An antibody Fv against chorismate lyase

The starting design is an antibody Fv, a pair of heavy and light variable domains, with no reliably predicted position on its target, chorismate lyase from Neisseriaceae. All structures and binding outcomes here are computer predictions, not measurements.

Target sequence: MKHINLNPMNPPLNWQDKLPEELPQGWNERAAALCQAQSLTAALRALGGSFMVKVLYMGELDGQGNLFGENHAEIAAPQFVRDVLLHLDGVPVVQARSACSLQSQAWRGVLDCGTQPLGERLFDGTLPLKRSAFEFCLMENVGGQDDFRRPVAARRSYFDWDGEVLELTEYFLPGLARIVR

Starting design: VH: DVQLQESGPSLVKPSQTLSLTCSVTGDSIKDSQISWIRKFPGNRLEYMGYVDSSGETYYNPSLKSRISITRDTSKNQYYLDLNSVTTEDTATYYCANWLFSYWGQGTLVTVSA VL: DIVLTQSPATLSVTPGNSVSLSCRASQSVRFTVHWYQQKSHESPRLLIKYSSNRVSGIPSRFRGRGRGTRFRLSINSVETEDFGMYFCQQLFNFVETFGGGTKLEIK

This is the structural model for those sequences.
């Protein structure tokens, strides 16, 4: 479903089935490989250091809207979302939104995991999940005091659990390039 | 439901270690996070630090050389140690869950000779 | 560290009137601000999470709003049970700092 863009300086994202050839500023091949990892949580932990999760929001989507002009075709409105900010050594490197239907009690139960990294829950082998291929986009950093918190690229994928869909969108932040240099 | 309760000494001498326990009932702490907060006599709240579900900690930089937060999942308890206390550490100490929707009742600790 | 500045420090009000309490952050914390009430000899009580989401069981006269650096807690038609301390807290970074508080007292 295409939604109305209320901010003309934040246009709808252009999702593609491959990582764009022109990489974000400051990215190298390690950053490009990291954003294609099956489990981003596992890949980030493998870099070493302190991995920590901040939950920025969890609840119904009534007052939050789309984070960055996303087009959501797989999940009917209204939605339940969990927004987190992943950190390495205190540096924010990824922001993620997990979204499911308000009626999906199974997915809402999985998302009710506190500050536990969702990737550890999804890939521990206890859930009978199917995952879509990734879609990617480059994003324009529109500036401001939060410039290291504005995404430079994103990926999304869908998990299917008995016909109930979880959409996972992961936004790569400028700080990621600094960590993986 | 979930309940948090702080326990430990009400009086600690200067230069000693203040040790407190946060006991949790009504749920397992295995996948949980807890924060420690203290309230000074002037009604100022200070965030002290937390331990997350993986055992990772983060401490307020003002306390980082003196504070330790740990847990024991088999006892369903969290622990706060604050070393080398002074009278300025006199406060009511609370533990709270990651959303701060559940707080313990608090325990007043007085640091006095 | 992110500093939260609450104003006013003390707010005197006659029951039945409405008030608005301010919390300003030293940098953007997006929506990640909670509001608490604390009465004498009690633990803090969470009222509002994520700037505007009222916690179950909290009266509808409490409303939160704001994003970025400016946040407000409104209390419509203040009741005698509402007097006490009010704190804001940011949970955007790992040092989850509190504001200095606003004392709501009877006029």
């Amino acid at each position: 479903m295409k939604h109305i863009n209320l901010n003309p300086m934040n246009p709808p994202l252009n999702w593609q089935d491959k990582l764009p050839e022109e990489l974000p500023q400051g990215w190298n091949e390690r950053a490009a490989a990291l954003c294609q990892a099956q489990s981003l949580t596992a890949a980030l932990r493998a870099l070493g250091g302190s991995f920590m999760v901040k939950v920025l929001y969890m609840g119904e989507l009534d007052g939050q809207g789309n984070l960055f002009g996303e087009n959501h075709a797989e999940i009917a409105a209204p939605q339940f979302v969990r927004d987190v900010l992943l950190h390495l050594d205190g540096v924010p490197v990824v922001q993620a939104r997990s979204a499911c239907s308000l009626q999906s009690q199974a997915w809402r139960g999985v998302l009710d995991c506190g500050t536990q990294p969702l990737g550890e829950r999804l890939f521990d082998g206890t859930l009978p999940l199917k995952r879509s291929a990734f879609e990617f986009c480059l994003m324009e950093n529109v500036g401001g005091q939060d410039d290291f918190r504005r995404p430079v690229a994103a990926r999304r994928s869908y998990f299917d659990w008995d016909g109930e869909v979880l959409e996972l969108t992961e936004y790569f932040l400028p700080g990621l390039a600094r960590i993986v240099r | 439901d979930v309940q948090l309760q702080e326990s430990g000494p009400s009086l600690v001498k200067p230069s000693q270690t203040l040790s407190l326990t946060c006991s949790v009932t009504g749920d397992s702490i295995k996948d949980s996070q807890i924060s420690w907060i203290r309230k000074f006599p002037g009604n100022r709240l200070e965030y002290m630090g937390y331990v997350d579900s993986s055992g990772e900690t983060y401490y307020n930089p003002s306390l980082k050389s003196r504070i330790s937060i740990t847990r024991d999942t088999s006892k369903n308890q969290y622990y706060l140690d604050l070393n080398s206390v002074t009278t300025e550490d006199t406060a009511t100490y609370y533990c709270a869950n990651w959303l701060f929707s559940y707080w313990g009742q608090g325990t007043l600790v007085t640091v006095s000779a | 560290d992110i500093v939260l500045t609450q104003s006013p420090a003390t707010l005197s009000v006659t029951p039945g009137n409405s008030v608005s309490l301010s919390c300003r952050a030293s940098q953007s914390v997006r929506f990640t601000v909670h509001w608490y009430q604390q009465k004498s000899h009690e633990s803090p009580r969470l009222l509002i999470k994520y700037s505007s989401n009222r916690v179950s069981g909290i009266p509808s006269r409490f409303r939160g709003r704001g994003r970025g650096t400016r946040f407000r807690l409104s209390i419509n038609s203040v009741e005698t049970e509402d007097f006490g301390m009010y704190f804001c807290q940011q949970l955007f970074n790992f040092v989850e700092t509190f504001g200095g508080g606003t004392k709501l007292e009877i006029k």

Antibody residues are marked heavy or light, and numbering runs sequentially along each chain. Each design is compared with the parent sequence, the best one up to that point.

(1) The first design puts phenylalanine in place of heavy Asp52, in CDR-H2, and aspartate in place of light Ser28, in CDR-L1. Without a settled pose, neither original residue has assignable contacts. The pair is predicted to improve binding and becomes the parent sequence. Heavy Phe52 rests against target Met52 and Thr115, while light Asp28 finds no consistent partner. A nonpolar ring plausibly suits methionine better than a carboxylate does, although the mutations are not tested separately.

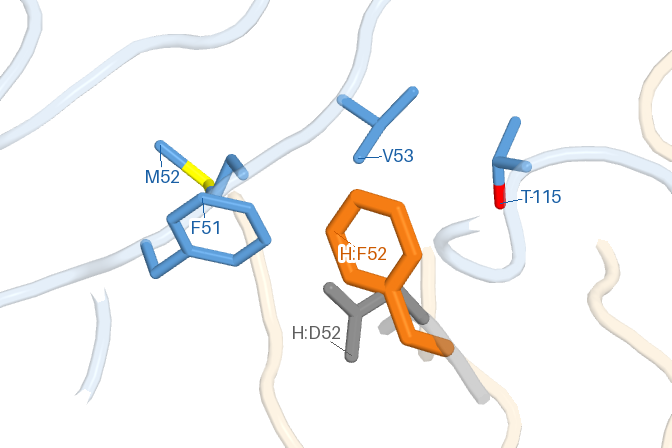
Phenylalanine in place of heavy Asp52, near target Met52 and Thr115, with the old side chain gray, the new one orange and target residues blue. In every panel, a dashed line is a polar contact in that particular model; a bond that most other predictions lack is treated as absent in the text.

(2) Glycine in place of heavy Glu56, in CDR-H2, comes with phenylalanine in place of light Leu91, in CDR-L3. The glutamate forms a salt bridge with target Arg45, and the leucine's backbone hydrogen-bonds to target Lys54. This design is expected to reduce affinity sharply and is set aside. No dependable pose remains, perhaps because a charge pair is lost or because the larger ring crowds the backbone contact.

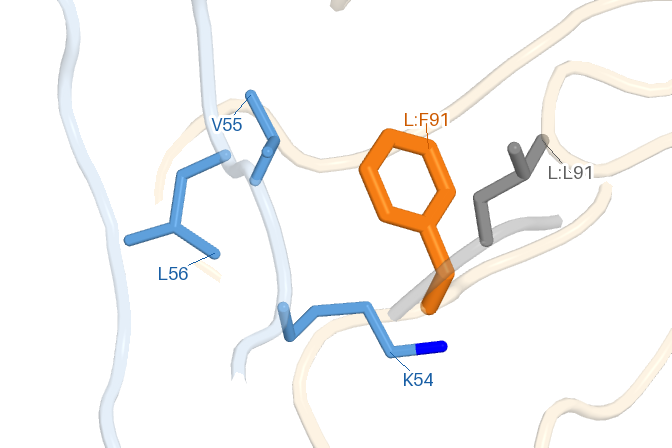
Phenylalanine in place of light Leu91, with target Lys54, Val55 and Leu56.

(3) This design has tyrosine in place of heavy Phe52 and arginine in place of light Phe94, in CDR-L3. The heavy ring touches target Met52 and Thr115, and the light ring lies against target Met52, Val53, Lys54 and His87. The mutations are predicted to be very harmful and are dropped. The Fv can no longer be placed with confidence. Arginine may be unwelcome on a partly nonpolar patch bearing a lysine, though the added tyrosine hydroxyl could also contribute.

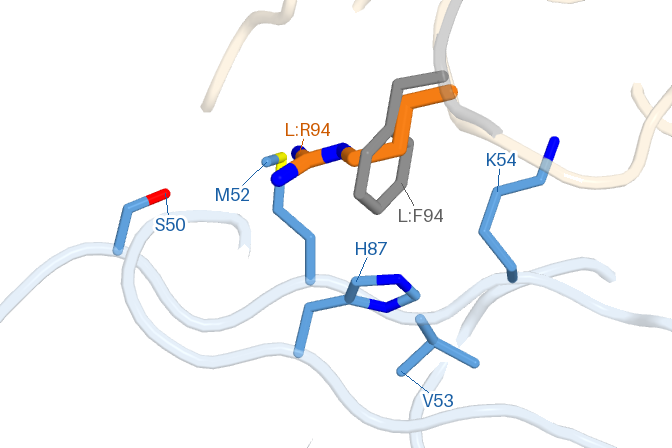
Arginine in place of light Phe94, with target Met52, Val53, Lys54 and His87.

(4) Leucine in place of heavy Phe52 is paired with methionine in place of light Tyr50, in CDR-L2. The phenylalanine contacts target Met52 and Thr115, and the tyrosine contacts target Leu56 and Tyr57. The pair is predicted to diminish binding, so the parent sequence stands. In a shifted pose, the leucine only grazes target Thr115, and the methionine meets target Leu56 and Leu67. Hydrogen bonds to target Lys54, Tyr57 and Thr115 are lost as other contacts form. Flat rings may seat the Fv better than these aliphatic replacements.

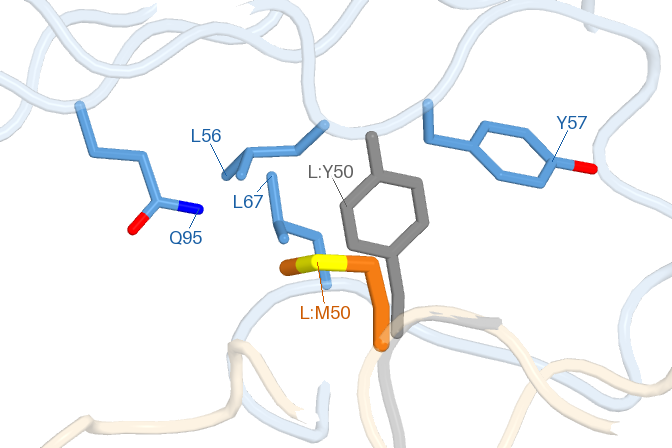
Methionine in place of light Tyr50, with target Leu56, Tyr57 and Leu67.

(5) CDR-L2 receives glutamine in place of light Asn53 and serine in place of light Arg54. The asparagine lies against target Tyr57 and hydrogen-bonds to it, while the arginine has no lasting contact. Together they are predicted to boost binding, and both mutations are kept. Glutamine preserves the asparagine's contacts and adds a hydrogen bond to the backbone of target Met58, probably through its longer reach. The serine has no steady partner, but an indirect contribution cannot be excluded.

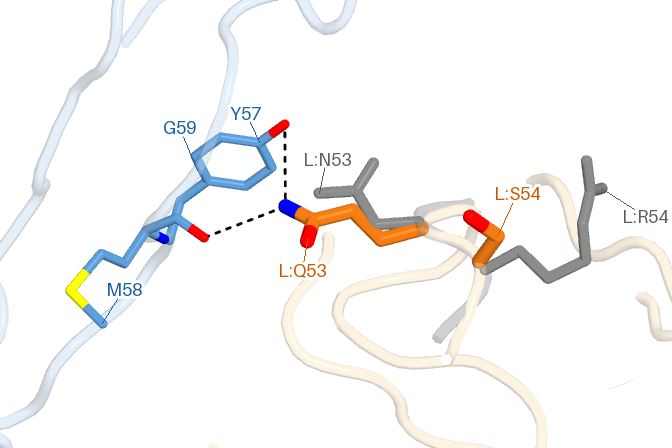
Glutamine in place of light Asn53 and serine in place of light Arg54, with target Tyr57, Met58 and Gly59.

(6) The single mutation here is histidine in place of light Phe94, whose ring covers target Met52, Val53, Lys54 and His87. It is predicted to impair binding severely and is rejected. The model finds no convincing pose. Since histidine is also aromatic, a ring alone seems insufficient, and its polarity probably fits this patch poorly.

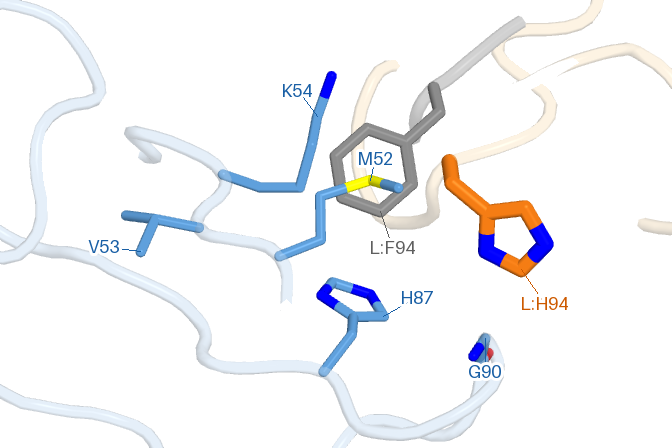
Histidine in place of light Phe94, with target Met52, Val53, Lys54 and His87.

(7) Glycine in place of heavy Glu56 now accompanies aspartate in place of light Gln53. The glutamate pairs with target Arg45, and the glutamine engages target Tyr57 and the Met58 backbone. Affinity is expected to fall steeply, and neither mutation is kept. The pose becomes uncertain. Aspartate is shorter than glutamine and lacks its hydrogen-bond donor, but the glycine, shared with design 2, is an equally plausible cause.

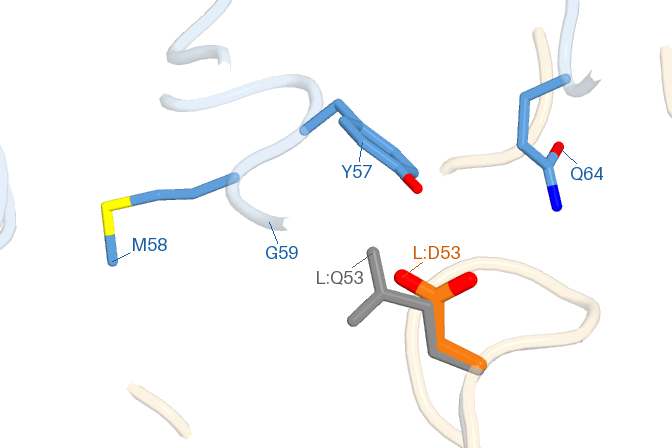
Aspartate in place of light Gln53, with target Tyr57, Met58 and Gly59.

(8) Aspartate in place of heavy Gln33, in CDR-H1, is combined with tyrosine in place of light Arg30, in CDR-L1. The original residues hydrogen-bond to target Thr115 and Gln95, respectively. This combination is expected to enhance affinity and becomes the parent sequence. The aspartate keeps a hydrogen bond to target Thr115 and also nestles against it, while the tyrosine lies on target Leu56 and Leu67. Either the snugger polar contact or the covering of two leucines could account for the gain.

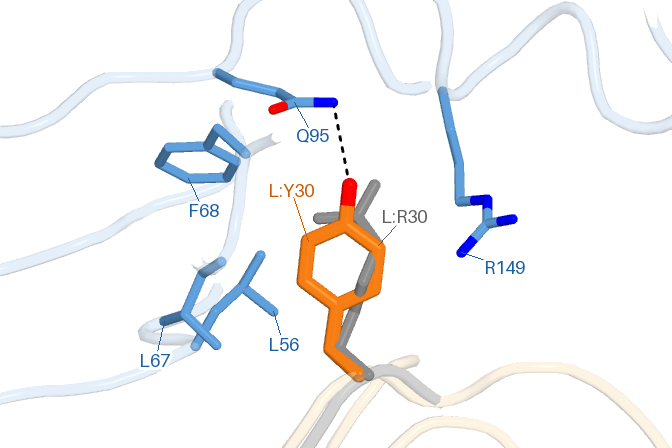
Tyrosine in place of light Arg30, with target Leu56, Leu67 and Gln95.

(9) This design carries arginine in place of light Gln53 and proline in place of light Leu91. The glutamine hydrogen-bonds to target Tyr57 and Met58, and the leucine's backbone to target Lys54. The pair is predicted to diminish binding greatly and is discarded. Proline retains the backbone bond, but the pose moves and arginine lies against target Gln64. Heavy Asp33 loses its bond to target Thr115, and heavy Trp98 leaves target Gly114 and Thr115. Changes in the light chain thus appear able to loosen the heavy chain's hold.

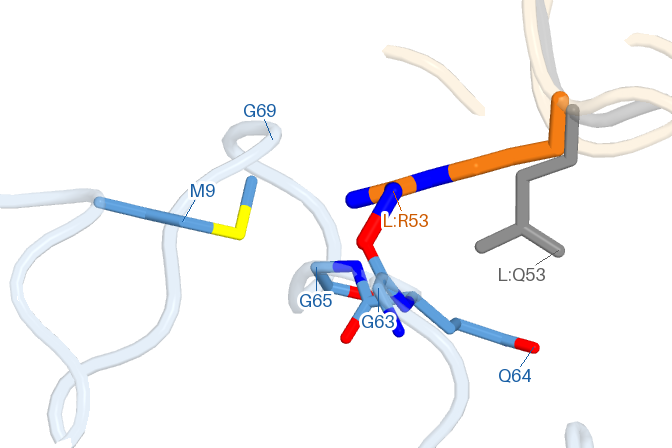
Arginine in place of light Gln53, with target Gly63, Gln64 and Gly65.

(10) Isoleucine in place of heavy Phe52 comes with phenylalanine in place of light Tyr30. The old heavy residue touches target Met52 and Thr115, and the old light residue touches target Leu56 and Leu67. These mutations are predicted to be markedly harmful, leaving the parent sequence unchanged. The Fv shifts, with isoleucine keeping only target Met52 and phenylalanine only target Leu67. Hydrophobicity alone seems inadequate, and the ring shape at one site or the hydroxyl at the other may matter.

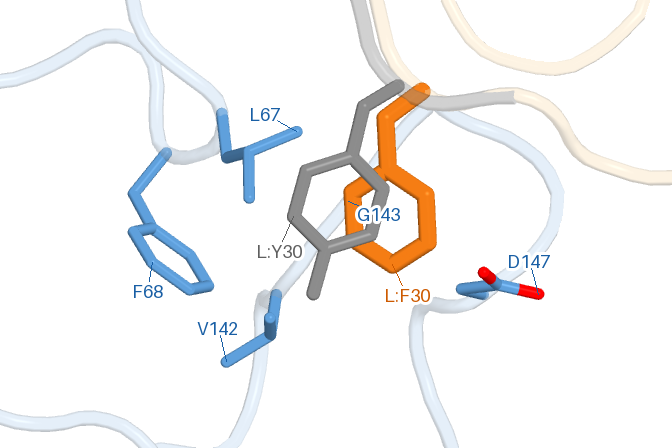
Phenylalanine in place of light Tyr30, with target Leu67 and Phe68.

(11) CDR-L1 takes serine in place of light Thr32, which rests on target Leu56. The mutation is predicted to be helpful and is carried forward. Serine hydrogen-bonds to that leucine's backbone, suggesting that removing a methyl group lets the hydroxyl approach the strand. Light Tyr30, Phe31 and Tyr50 gain contacts with target Asp83, Leu61 and Val55, respectively, although light Gln53 gives up its bond to target Met58.

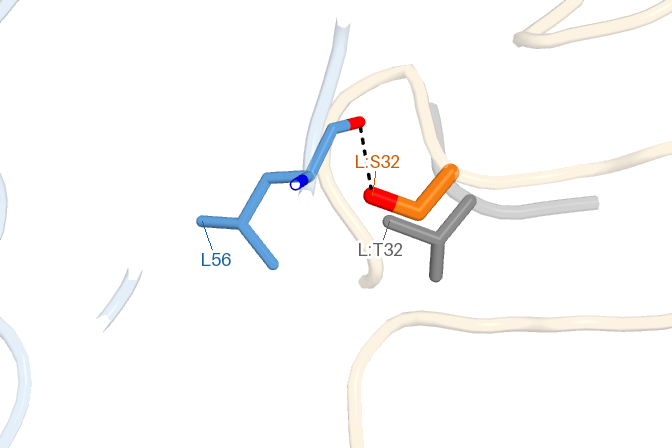
Serine in place of light Thr32, with target Leu56.

(12) Leucine in place of heavy Phe52 is joined by serine in place of light Asn93, in CDR-L3. The phenylalanine spans target Met52 and Thr115, and the asparagine's backbone bonds to target Lys54. The design is predicted to impair binding and is not retained. Serine preserves the backbone bond, but leucine reaches only target Met52. Despite some new contacts, hydrogen bonds from heavy Glu56 to target Ser50 and from light Tyr30 to target Arg97 disappear. As in designs 4 and 10, losing the heavy-chain ring is a possible cause.

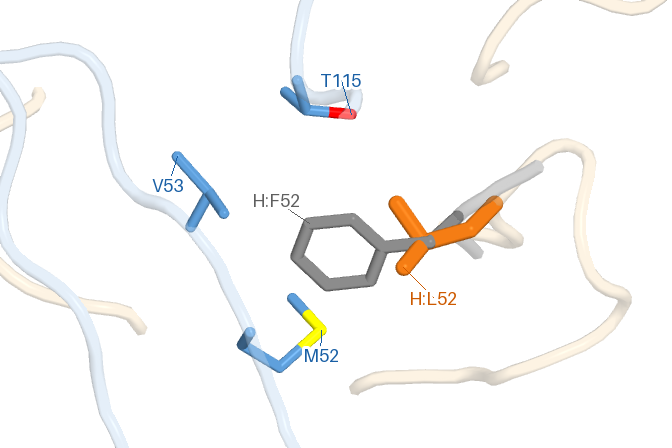
Leucine in place of heavy Phe52, with target Met52, Val53 and Thr115.

(13) Here threonine in place of light Ser32 accompanies glutamine in place of light Tyr50. The serine bonds to the backbone of target Leu56, and the tyrosine lies along target Val55, Leu56 and Tyr57. The pair is expected to reduce affinity, so the parent sequence stays. In an altered pose, threonine rests on target Leu56 while glutamine takes over the backbone bond, and light Tyr30 loses its contact with that leucine. Supplying the bond from another position may not repay the loss of aromatic packing.

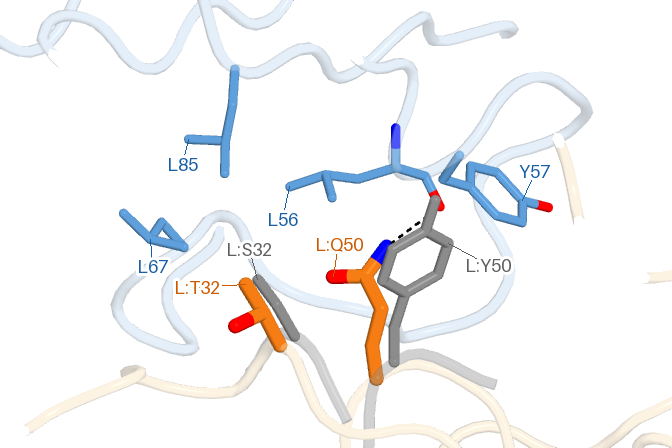
Glutamine in place of light Tyr50 and threonine in place of light Ser32, with target Leu56, Tyr57 and Leu67.

(14) This design tests leucine in place of light Phe94, which contacts target Met52, Val53, Lys54 and His87. The mutation is predicted to be harmless but of no clear benefit, and phenylalanine stays. Leucine touches target Met52, His87 and Gly90. Among other exchanges, light Asn93 loses its backbone bond to target Lys54 and light Phe92 gains contact with target Leu67. Comparison with histidine suggests that nonpolar bulk matters more here than aromaticity.

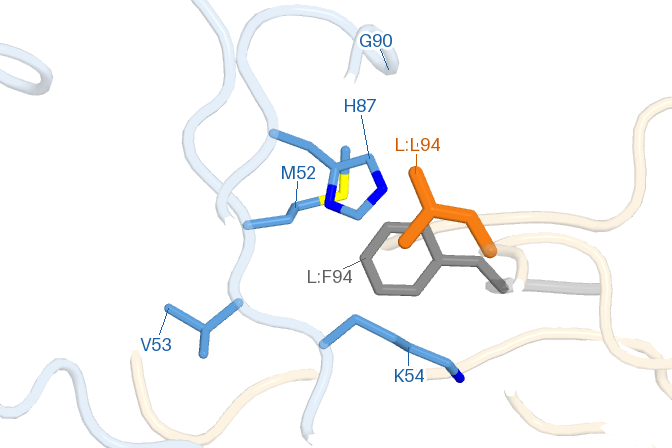
Leucine in place of light Phe94, with target Met52, His87 and Gly90.

(15) Arginine is put in place of light Ser32, which hydrogen-bonds to the backbone of target Leu56. It is predicted to diminish binding drastically and is not adopted. No reliable pose survives. Where serine is preferred even to threonine, there is probably too little room for a long, charged side chain.

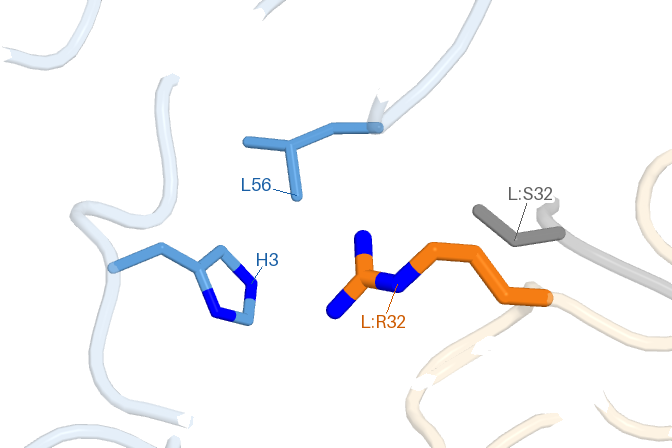
Arginine in place of light Ser32, with target His3 and Leu56.

The best overall is design 11, which has a confidently modelled interface and is predicted to bind far better than the start. It carries the new residues heavy Asp33 and Phe52 and light Asp28, Tyr30, Ser32, Gln53 and Ser54.

Final design: VH: DVQLQESGPSLVKPSQTLSLTCSVTGDSIKDSDISWIRKFPGNRLEYMGYVFSSGETYYNPSLKSRISITRDTSKNQYYLDLNSVTTEDTATYYCANWLFSYWGQGTLVTVSA VL: DIVLTQSPATLSVTPGNSVSLSCRASQDVYFSVHWYQQKSHESPRLLIKYSSQSVSGIPSRFRGRGRGTRFRLSINSVETEDFGMYFCQQLFNFVETFGGGTKLEIK

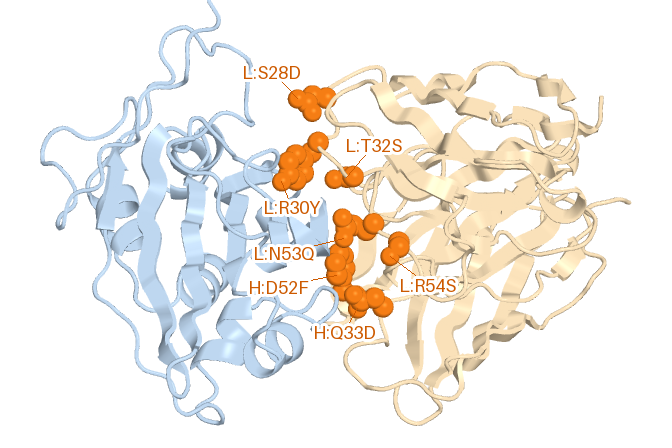
The whole final complex, with the target pale blue, the Fv pale orange and side chains that differ from the start as orange spheres.

The predictions favor a binder that covers the target strand around Met52 to Met58 with nonpolar side chains while hydrogen-bonding along it. The clearest preferences come from single mutations: a sizable hydrophobic residue, phenylalanine or leucine, at light 94, and a small serine at light 32 to reach the backbone of target Leu56.

Paired mutations give less direct support to phenylalanine at heavy 52 across target Met52 and Thr115, tyrosines at light 30 and 50 around target Leu56, glutamine at light 53 beside target Tyr57, and aspartate at heavy 33 against target Thr115. They also favor keeping heavy Glu56, which finally hydrogen-bonds to target Ser50. Other contacts are modelled but untested, including heavy Trp98 on target Val55, Met58, Gly114 and Thr115, and a salt bridge from light Glu96 to target Lys54.

The predictions argue against polar residues at light 94 and bulk at light 32. More tentatively, they discourage aliphatic replacements at heavy 52, glycine at heavy 56, charge at light 53 and loss of the ring at light 50.